# Reading a nanobody interface, side chain by side chain

The surface this nanobody covers is mostly helical, with leucines and an isoleucine lying among charged and polar side chains. It belongs to an HPt domain-containing protein from Mesorhizobium. All structures and effects on binding here are computed estimates, and none has been tested by experiment.

Target: MDVAQDALDKLLDLIGGDQDSLAELIESFLEESTLLVEQMRRAAESGDRSGLGRAAHTLKSSARDFGANQLSALCAAMEQSCRASMPGGAATEVELIADACDRVSGDLSSRLADLKRGGQPNEHRIGDTTT

Starting binder: QVQLQESGGGLVQAGGSLRLSCAGSGRSVSFPVMAWFRQAPGKEREFVSSIFSSERYIVYRDSVKGRFTIARDNAANAVYLQMNSLKPEDTAVYYCAALGSSDYTTYWGQGTQVTVSS

Computed backbone of the complex, before any changes:
């Protein structure tokens, strides 16, 4: 697992136990991370060093928010490499980042599914997530 | 060893304002989440607000939305709570909390007293 479920439980506690807020945070990450990986692919392909570094920086921070340390470390290395010059193996490293991001997204999607299915003995009342 | 230290509490009249600060010290560890909790006498500790290191995600308890503002300084490992339009029901000990990214340990400060007189 790239994101431990007990880490997500501790995160939930620090946001006040608000399961709907956790679900929203996960959904936002899933959307953002997909866009950031595509941005990294385009930047590596076009030689856009600063764009690659910025996308890596953003994904590094988002991954850290969920305790996804391997993904965050890969992004940090990419960001650091981009400060001096275009990294020679950028496309290969972006695919390593994409693979790690897929694993993190799988773990988070599993928790999101559990939030929608298993955590709702009062589903008719818990569905009041609009606020 | 991580230590959190709150400051900025005190006595204030209803309608007044206070700004709480909390700084982390010890190892240079980033905190993905920093938060404020409070505990009134005889009550359970309750969530007030939290902010992620990305600062993109901020959560407030409903009763403080619009009156309290959370902010953080990642370079200083610090979190702040600006409390405006204070009410007597805001009276509590306010605790700083932070989640360590690598050890998943929740760290707590010692607390700072906030008293709002009517």
């Amino acid at each position: 697992m790239d994101v431990a479920q007990d880490a997500l439980d501790k995160l939930l506690d620090l946001i006040g136990g608000d399961q709907d807020s956790l679900a929203e945070l996960i959904e936002s990450f899933l959307e953002e991370s997909t866009l950031l990986v595509e941005q990294m692919r385009r930047a590596a392909e076009s030689g856009d060093r600063s764009g690659l570094g910025r996308a890596a920086h953003t994904l590094k921070s988002s991954a850290r928010d969920f305790g996804a340390n391997q993904l965050s470390a890969l992004c940090a290395a990419m960001e650091q490499s981009c400060r001096a010059s275009m990294p020679g193996g950028a496309a290969t490293e972006v695919e390593l980042i994409a693979d790690a991001c897929d694993r993190v997204s799988g773990d988070l999607s599993s928790r999101l599914a559990d939030l929608k299915r298993g955590g709702q003995p009062n589903e008719h009342r818990i569905g009041d997530t609009t606020t | 060893q991580v230590q959190l230290q709150e400051s900025g509490g005190g006595l204030v009249q209803a309608g007044g304002s206070l700004r709480l600060s909390c700084a982390g010290s010890g190892r240079s560890v980033s905190f993905p989440v920093m938060a404020w909790f409070r505990q009134a006498p005889g009550k359970e500790r309750e969530f007030v607000s939290s902010i992620f290191s990305s600062e993109r995600y901020i959560v407030y308890r409903d009763s403080v939305k619009g009156r309290f503002t959370i902010a953080r300084d990642n370079a200083a490992n610090a979190v702040y709570l600006q409390m405006n339009s204070l009410k007597p029901e805001d009276t509590a000990v306010y605790y700083c909390a932070a989640l360590g990214s690598s050890d998943y340990t929740t760290y707590w400060g010692q607390g700072t007293q906030v008293t709002v007189s009517s």

Numbering runs sequentially along each chain, without an antibody numbering scheme. Substitutions are always in the binder, and each trial is compared with the reference, the best design so far.

## Trial 1

Q: Glu55, in the binder's CDR2, makes no steady target contact. Could p.Glu55Gln cost the binder some of its grip?

A: No, the predicted grip stays as before, and the reference stands. Gln55 finds no lasting partner either. Nearby, a hydrogen bond to target Asp65 and a salt bridge to target Glu32 disappear, apparently at little cost.

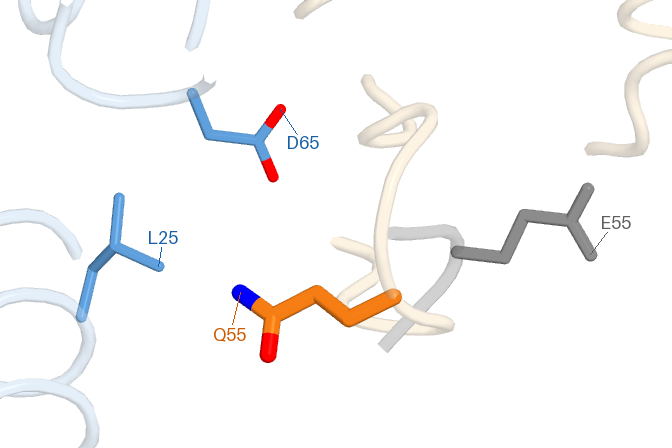
The p.Glu55Gln site with target Leu25 and Asp65, showing the old side chain in gray, the new in orange and target residues in blue. These views use one predicted model apiece and draw its polar contacts as dashes; the text goes by what most predictions agree on, which may be fewer bonds.

## Trial 2

Q: Pro32, in CDR1, rests against target Asp65. Is the p.Pro32Ala variant a stronger binder than the reference?

A: Yes, it is predicted to be stronger and becomes the reference. Alanine touches the same aspartate, so the contacts do not explain the gain. Removing proline's ring may let the loop settle more comfortably.

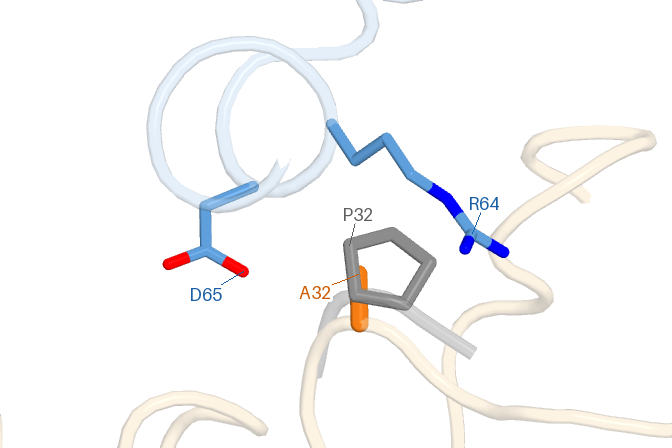
The p.Pro32Ala site with target Arg64 and Asp65.

## Trial 3

Q: In CDR3, Ser101 touches target Arg64. Tyr104 lies against target Ala7, Phe66 and Gly67, and hydrogen-bonds to Lys10 and the Asp65 backbone. Is p.Ser101Thr/p.Tyr104Gln predicted to strengthen or weaken binding?

A: Neither; predicted binding stays about the same, and the pair is dropped. Thr101 still touches target Arg64, while Gln104 keeps only its backbone bond to target Lys10. That bond needs no particular side chain, which may explain the tolerance.

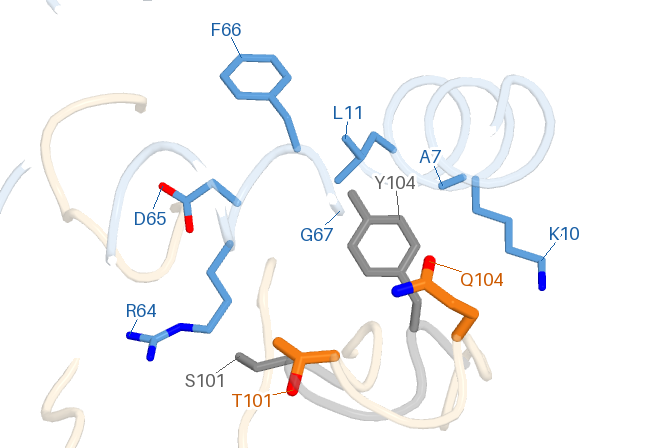
The p.Ser101Thr/p.Tyr104Gln sites with target Ala7, Lys10, Arg64 and Phe66.

## Trial 4

Q: The binder's Tyr104 again lies along target Ala7, Phe66 and Gly67. Is binding lost with p.Tyr104His?

A: No, it is preserved in the model, and the reference is unchanged. The smaller ring keeps target Ala7, Gly67 and the Lys10 bond but gives up Phe66 and Asp65, suggesting that those two contacts add little.

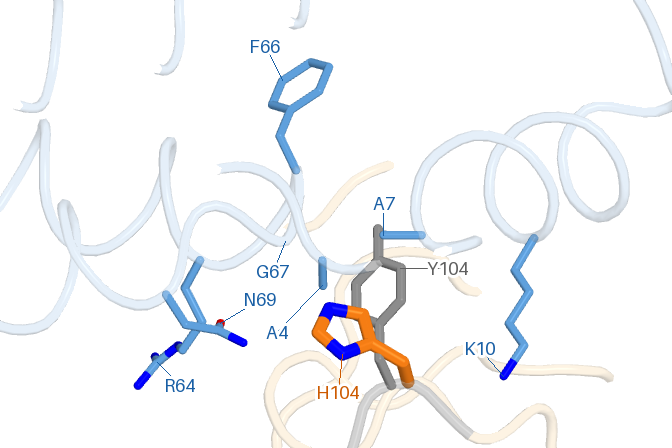
The p.Tyr104His site with target Ala7, Lys10 and Gly67.

## Trial 5

Q: Tyr104 also hydrogen-bonds to the backbone of target Asp65. Would the binder bind better or worse after p.Tyr104Phe, which removes the hydroxyl?

A: Neither, predicted binding is similar, so tyrosine stays. Phenylalanine loses that bond but adds packing against target Lys10, Leu11 and Asp65. More contacts need not mean a better design.

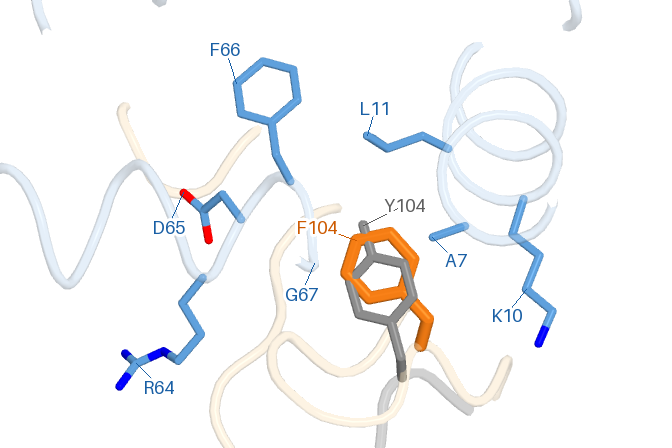
The p.Tyr104Phe site with target Lys10, Leu11, Asp65 and Phe66.

## Trial 6

Q: Ser54, in CDR2, hydrogen-bonds to target Asp65. Could p.Ser54Phe loosen the binder's hold?

A: No, the predicted hold tightens greatly, and this becomes the reference. The ring settles among target Ser28, Phe29, Glu32, Ser62 and Phe66, while binder Tyr57 gains a hydrogen bond to target Ser21. Burying a ring beside two target phenylalanines probably repays far more than serine's bond did, even with binder Glu55 now near target Glu32.

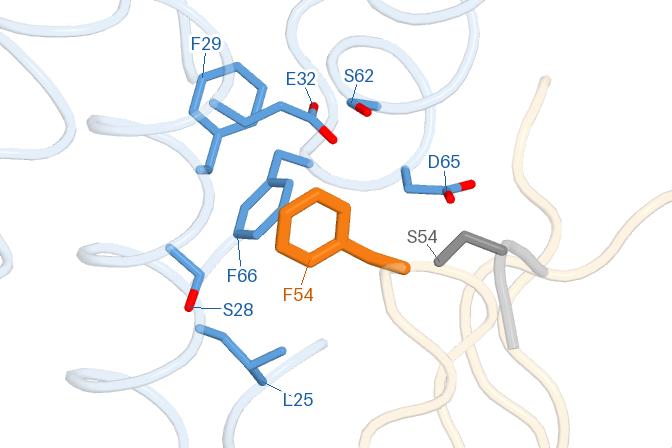
The p.Ser54Phe site with target Ser28, Phe29, Glu32, Ser62 and Phe66.

## Trial 7

Q: Binder Ala32 touches target Asp65, and Tyr104 now covers target Ala7, Leu11 and Asp65 through Gly67. Is the p.Ala32Leu/p.Tyr104Leu variant a stronger binder than the reference?

A: No, it is predicted to be much weaker and is discarded. Leu32 extends to target Leu11 and Gly67, while Leu104 retains only Ala7 and the Lys10 bond. Since position 104 tolerated lost contacts earlier, crowding by Leu32 is plausible, but neither substitution is isolated.

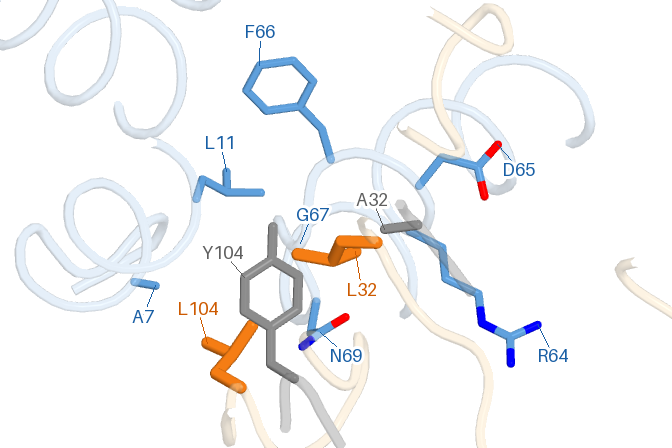
The p.Ala32Leu/p.Tyr104Leu sites with target Ala7, Leu11, Asp65 and Gly67.

## Trial 8

Q: Binder Phe54 sits beside target Phe29 and Phe66, and Tyr104 spans target Ala7 to Gly67. Should p.Phe54Ser/p.Tyr104Glu strengthen or weaken binding?

A: It is predicted to weaken it greatly, and the reference stands. The binder shifts, Ser54 returns to target Asp65, and Glu104 approaches the like charge of target Asp6. Losing the Phe54 ring could account for the decline, though repulsion may contribute.

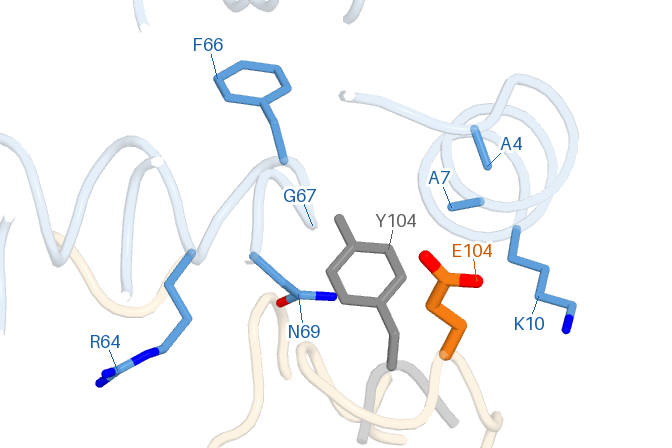
The p.Tyr104Glu site with target Ala7, Lys10, Phe66 and Gly67.

## Trial 9

Q: Near Phe54 and its aromatic partners, binder Tyr57 lies on target Leu25 and hydrogen-bonds to Ser21 and Glu24. Is binding lost with p.Phe54Ser/p.Tyr57Ile?

A: Yes, predicted binding declines, so both are rejected. Ser54 has no steady contact, and Ile57 touches target Glu24 and Leu25 without hydrogen bonds. Reversing the gain from Phe54 could explain this, leaving isoleucine's own effect uncertain.

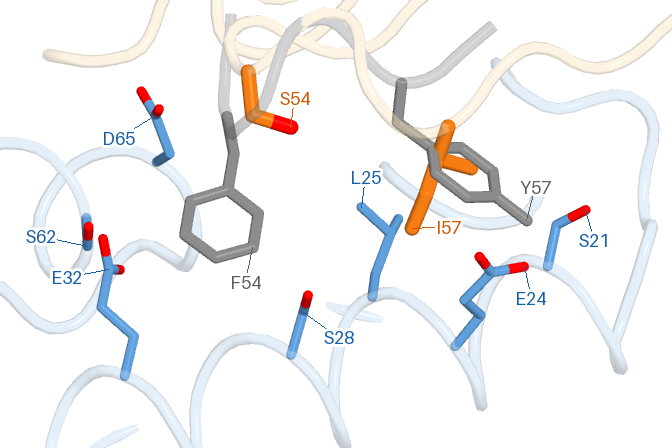
The p.Phe54Ser/p.Tyr57Ile sites with target Ser21, Glu24, Leu25 and Ser28.

## Trial 10

Q: In CDR2, Phe52 contacts target Leu11, Ile15 and Leu25, while Glu55 sits near the like-charged target Glu32. Would the binder fare better or worse after p.Phe52Ile/p.Glu55Gln?

A: Better, by prediction, and both enter the reference. Ile52 keeps target Ile15 and Leu25, Gln55 grazes target Ser28 and Glu32, and binder Phe54 gains a backbone hydrogen bond to target Asp65. Isoleucine may leave the loop more room, and glutamine may relieve a repulsion absent in trial 1. Their shares cannot be separated.

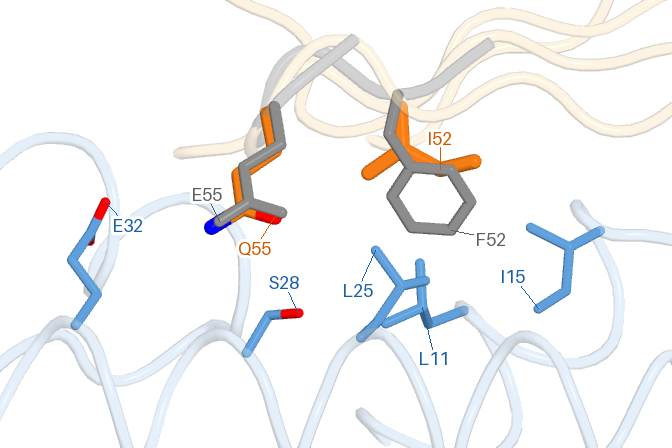
The p.Phe52Ile/p.Glu55Gln sites with target Ile15, Leu25, Ser28 and Glu32.

## Trial 11

Q: Binder Tyr57 packs along target Ser21, Glu24 and Leu25, hydrogen-bonding to the first two. Could p.Tyr57Leu cost some grip?

A: Yes, the modelled grip loosens, and tyrosine stays. Leucine touches all three residues but makes neither hydrogen bond, so this partly polar patch seems to reward more than hydrophobic cover.

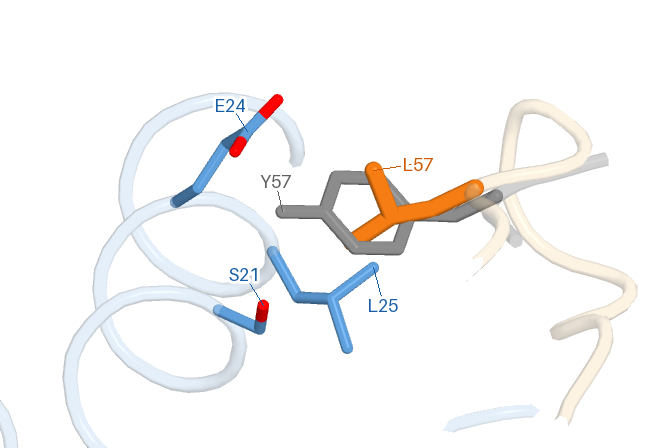
The p.Tyr57Leu site with target Ser21, Glu24 and Leu25.

## Trial 12

Q: Binder Tyr57 bonds to target Ser21 and Glu24, and Leu99, in CDR3, leans on target Lys10 and Leu11. Does p.Tyr57Lys/p.Leu99Asn make a stronger binder?

A: No, a far weaker one is predicted, and the reference holds. Lys57 forms a salt bridge with target Glu24 but loses the Ser21 bond, and Asn99 touches target Leu14 instead of leucine's partners. The bridge may not repay a lost ring and a polar group placed against leucine, but either substitution could dominate.

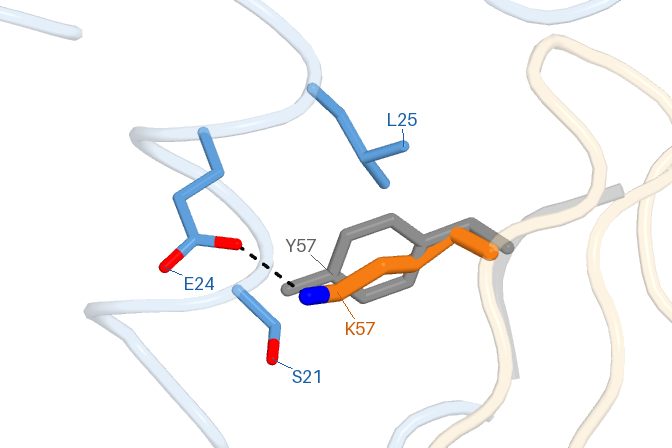
The p.Tyr57Lys site with target Ser21, Glu24 and Leu25.

## Trial 13

Q: Binder Phe54 now contacts target Leu25, Ser28, Phe29, Glu32, Ser62, Asp65 and Phe66. Is p.Phe54Thr expected to strengthen or weaken binding?

A: It is expected to weaken it sharply and is not kept. Threonine touches only target Ser61 and Asp65, hydrogen-bonding to the latter. Like serine, it seems too short to fill the pocket.

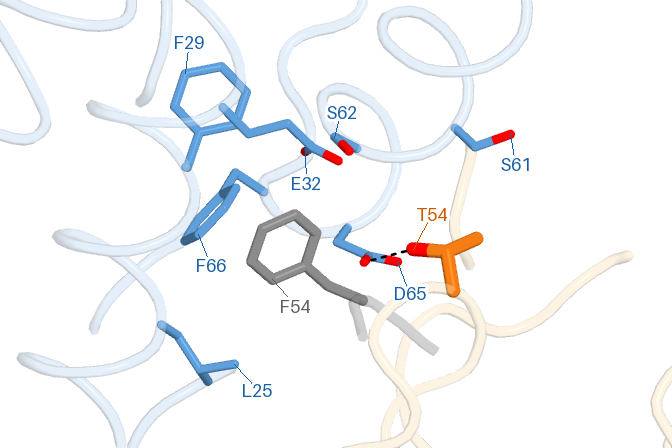
The p.Phe54Thr site with target Phe29, Ser61, Asp65 and Phe66.

## Trial 14

Q: The pocket around binder Phe54 includes the acidic target residues Glu32 and Asp65. Is binding lost with p.Phe54Lys?

A: Yes, predicted binding falls steeply, so phenylalanine remains. Lysine makes no steady contact, even with the acids. Its charged tip probably prefers water to an aromatic pocket.

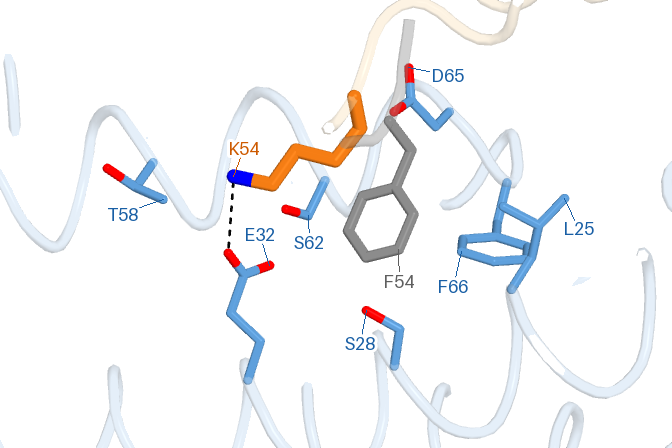
The p.Phe54Lys site with target Glu32, Asp65 and Phe66.

## Trial 15

Q: Thr106, in CDR3, touches target Leu14. Would the binder bind better or worse after p.Thr106Ile?

A: Neither, the prediction is similar, and threonine stays. Isoleucine keeps target Leu14 and adds Lys10, perhaps too peripheral a contact to matter.

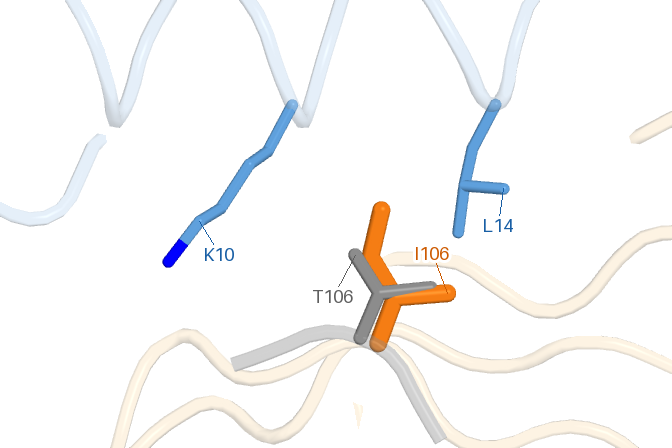
The p.Thr106Ile site with target Lys10 and Leu14.

## Trial 16

Q: Binder Phe54 has hydrophobic partners in target Leu25, Phe29 and Phe66. Could p.Phe54Met cost the binder some of its hold?

A: Yes, the predicted hold loosens greatly, and the substitution is rejected. Methionine lies against target Ser61 and Asp65, missing all three. Hydrophobicity alone appears insufficient, and a flat, rigid ring probably fits best.

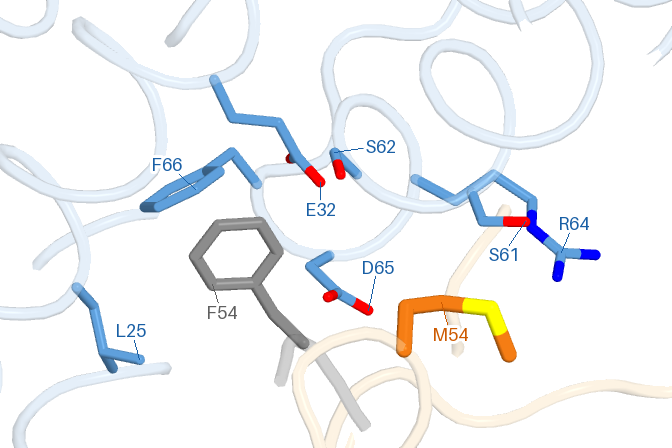
The p.Phe54Met site with target Leu25, Ser61, Asp65 and Phe66.

## What the target asks of a binder

The best design is the reference from trial 10, p.Pro32Ala/p.Phe52Ile/p.Ser54Phe/p.Glu55Gln. It is predicted to bind far better than the start, with a confidently modelled interface.

Final binder: QVQLQESGGGLVQAGGSLRLSCAGSGRSVSFAVMAWFRQAPGKEREFVSSIISFQRYIVYRDSVKGRFTIARDNAANAVYLQMNSLKPEDTAVYYCAALGSSDYTTYWGQGTQVTVSS

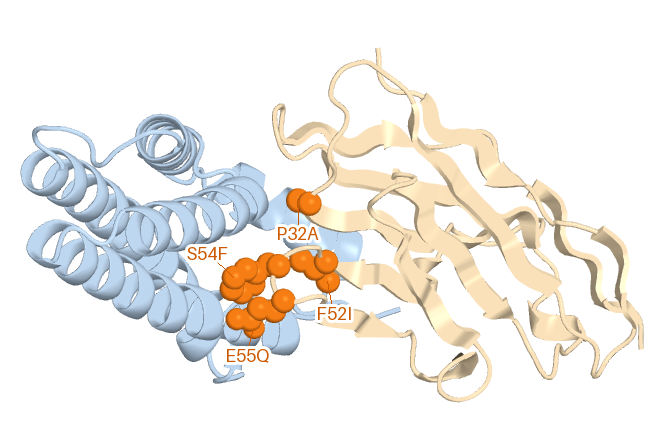
The final complex, with the target pale blue, the binder pale orange and side chains that differ from the start as orange spheres.

Above all, the predictions favor phenylalanine at binder position 54, beside target Phe29 and Phe66. They also favor tyrosine at 57, packing on target Leu25 while hydrogen-bonding to Ser21 and Glu24, a small alanine at 32, and Ile52 paired with a neutral Gln55.

Binder Val33, Phe37, Phe47 and Val59 cover target Leu14 and Ile15, though their importance was not probed. Positions 101, 104 and 106 accept some changes without predicted gain.

The models argue against short, charged or flexible side chains at 54, and against leucine at 57. More tentatively, since these came in pairs, they disfavor bulk at 32, a polar residue at 99 and an acid at 104.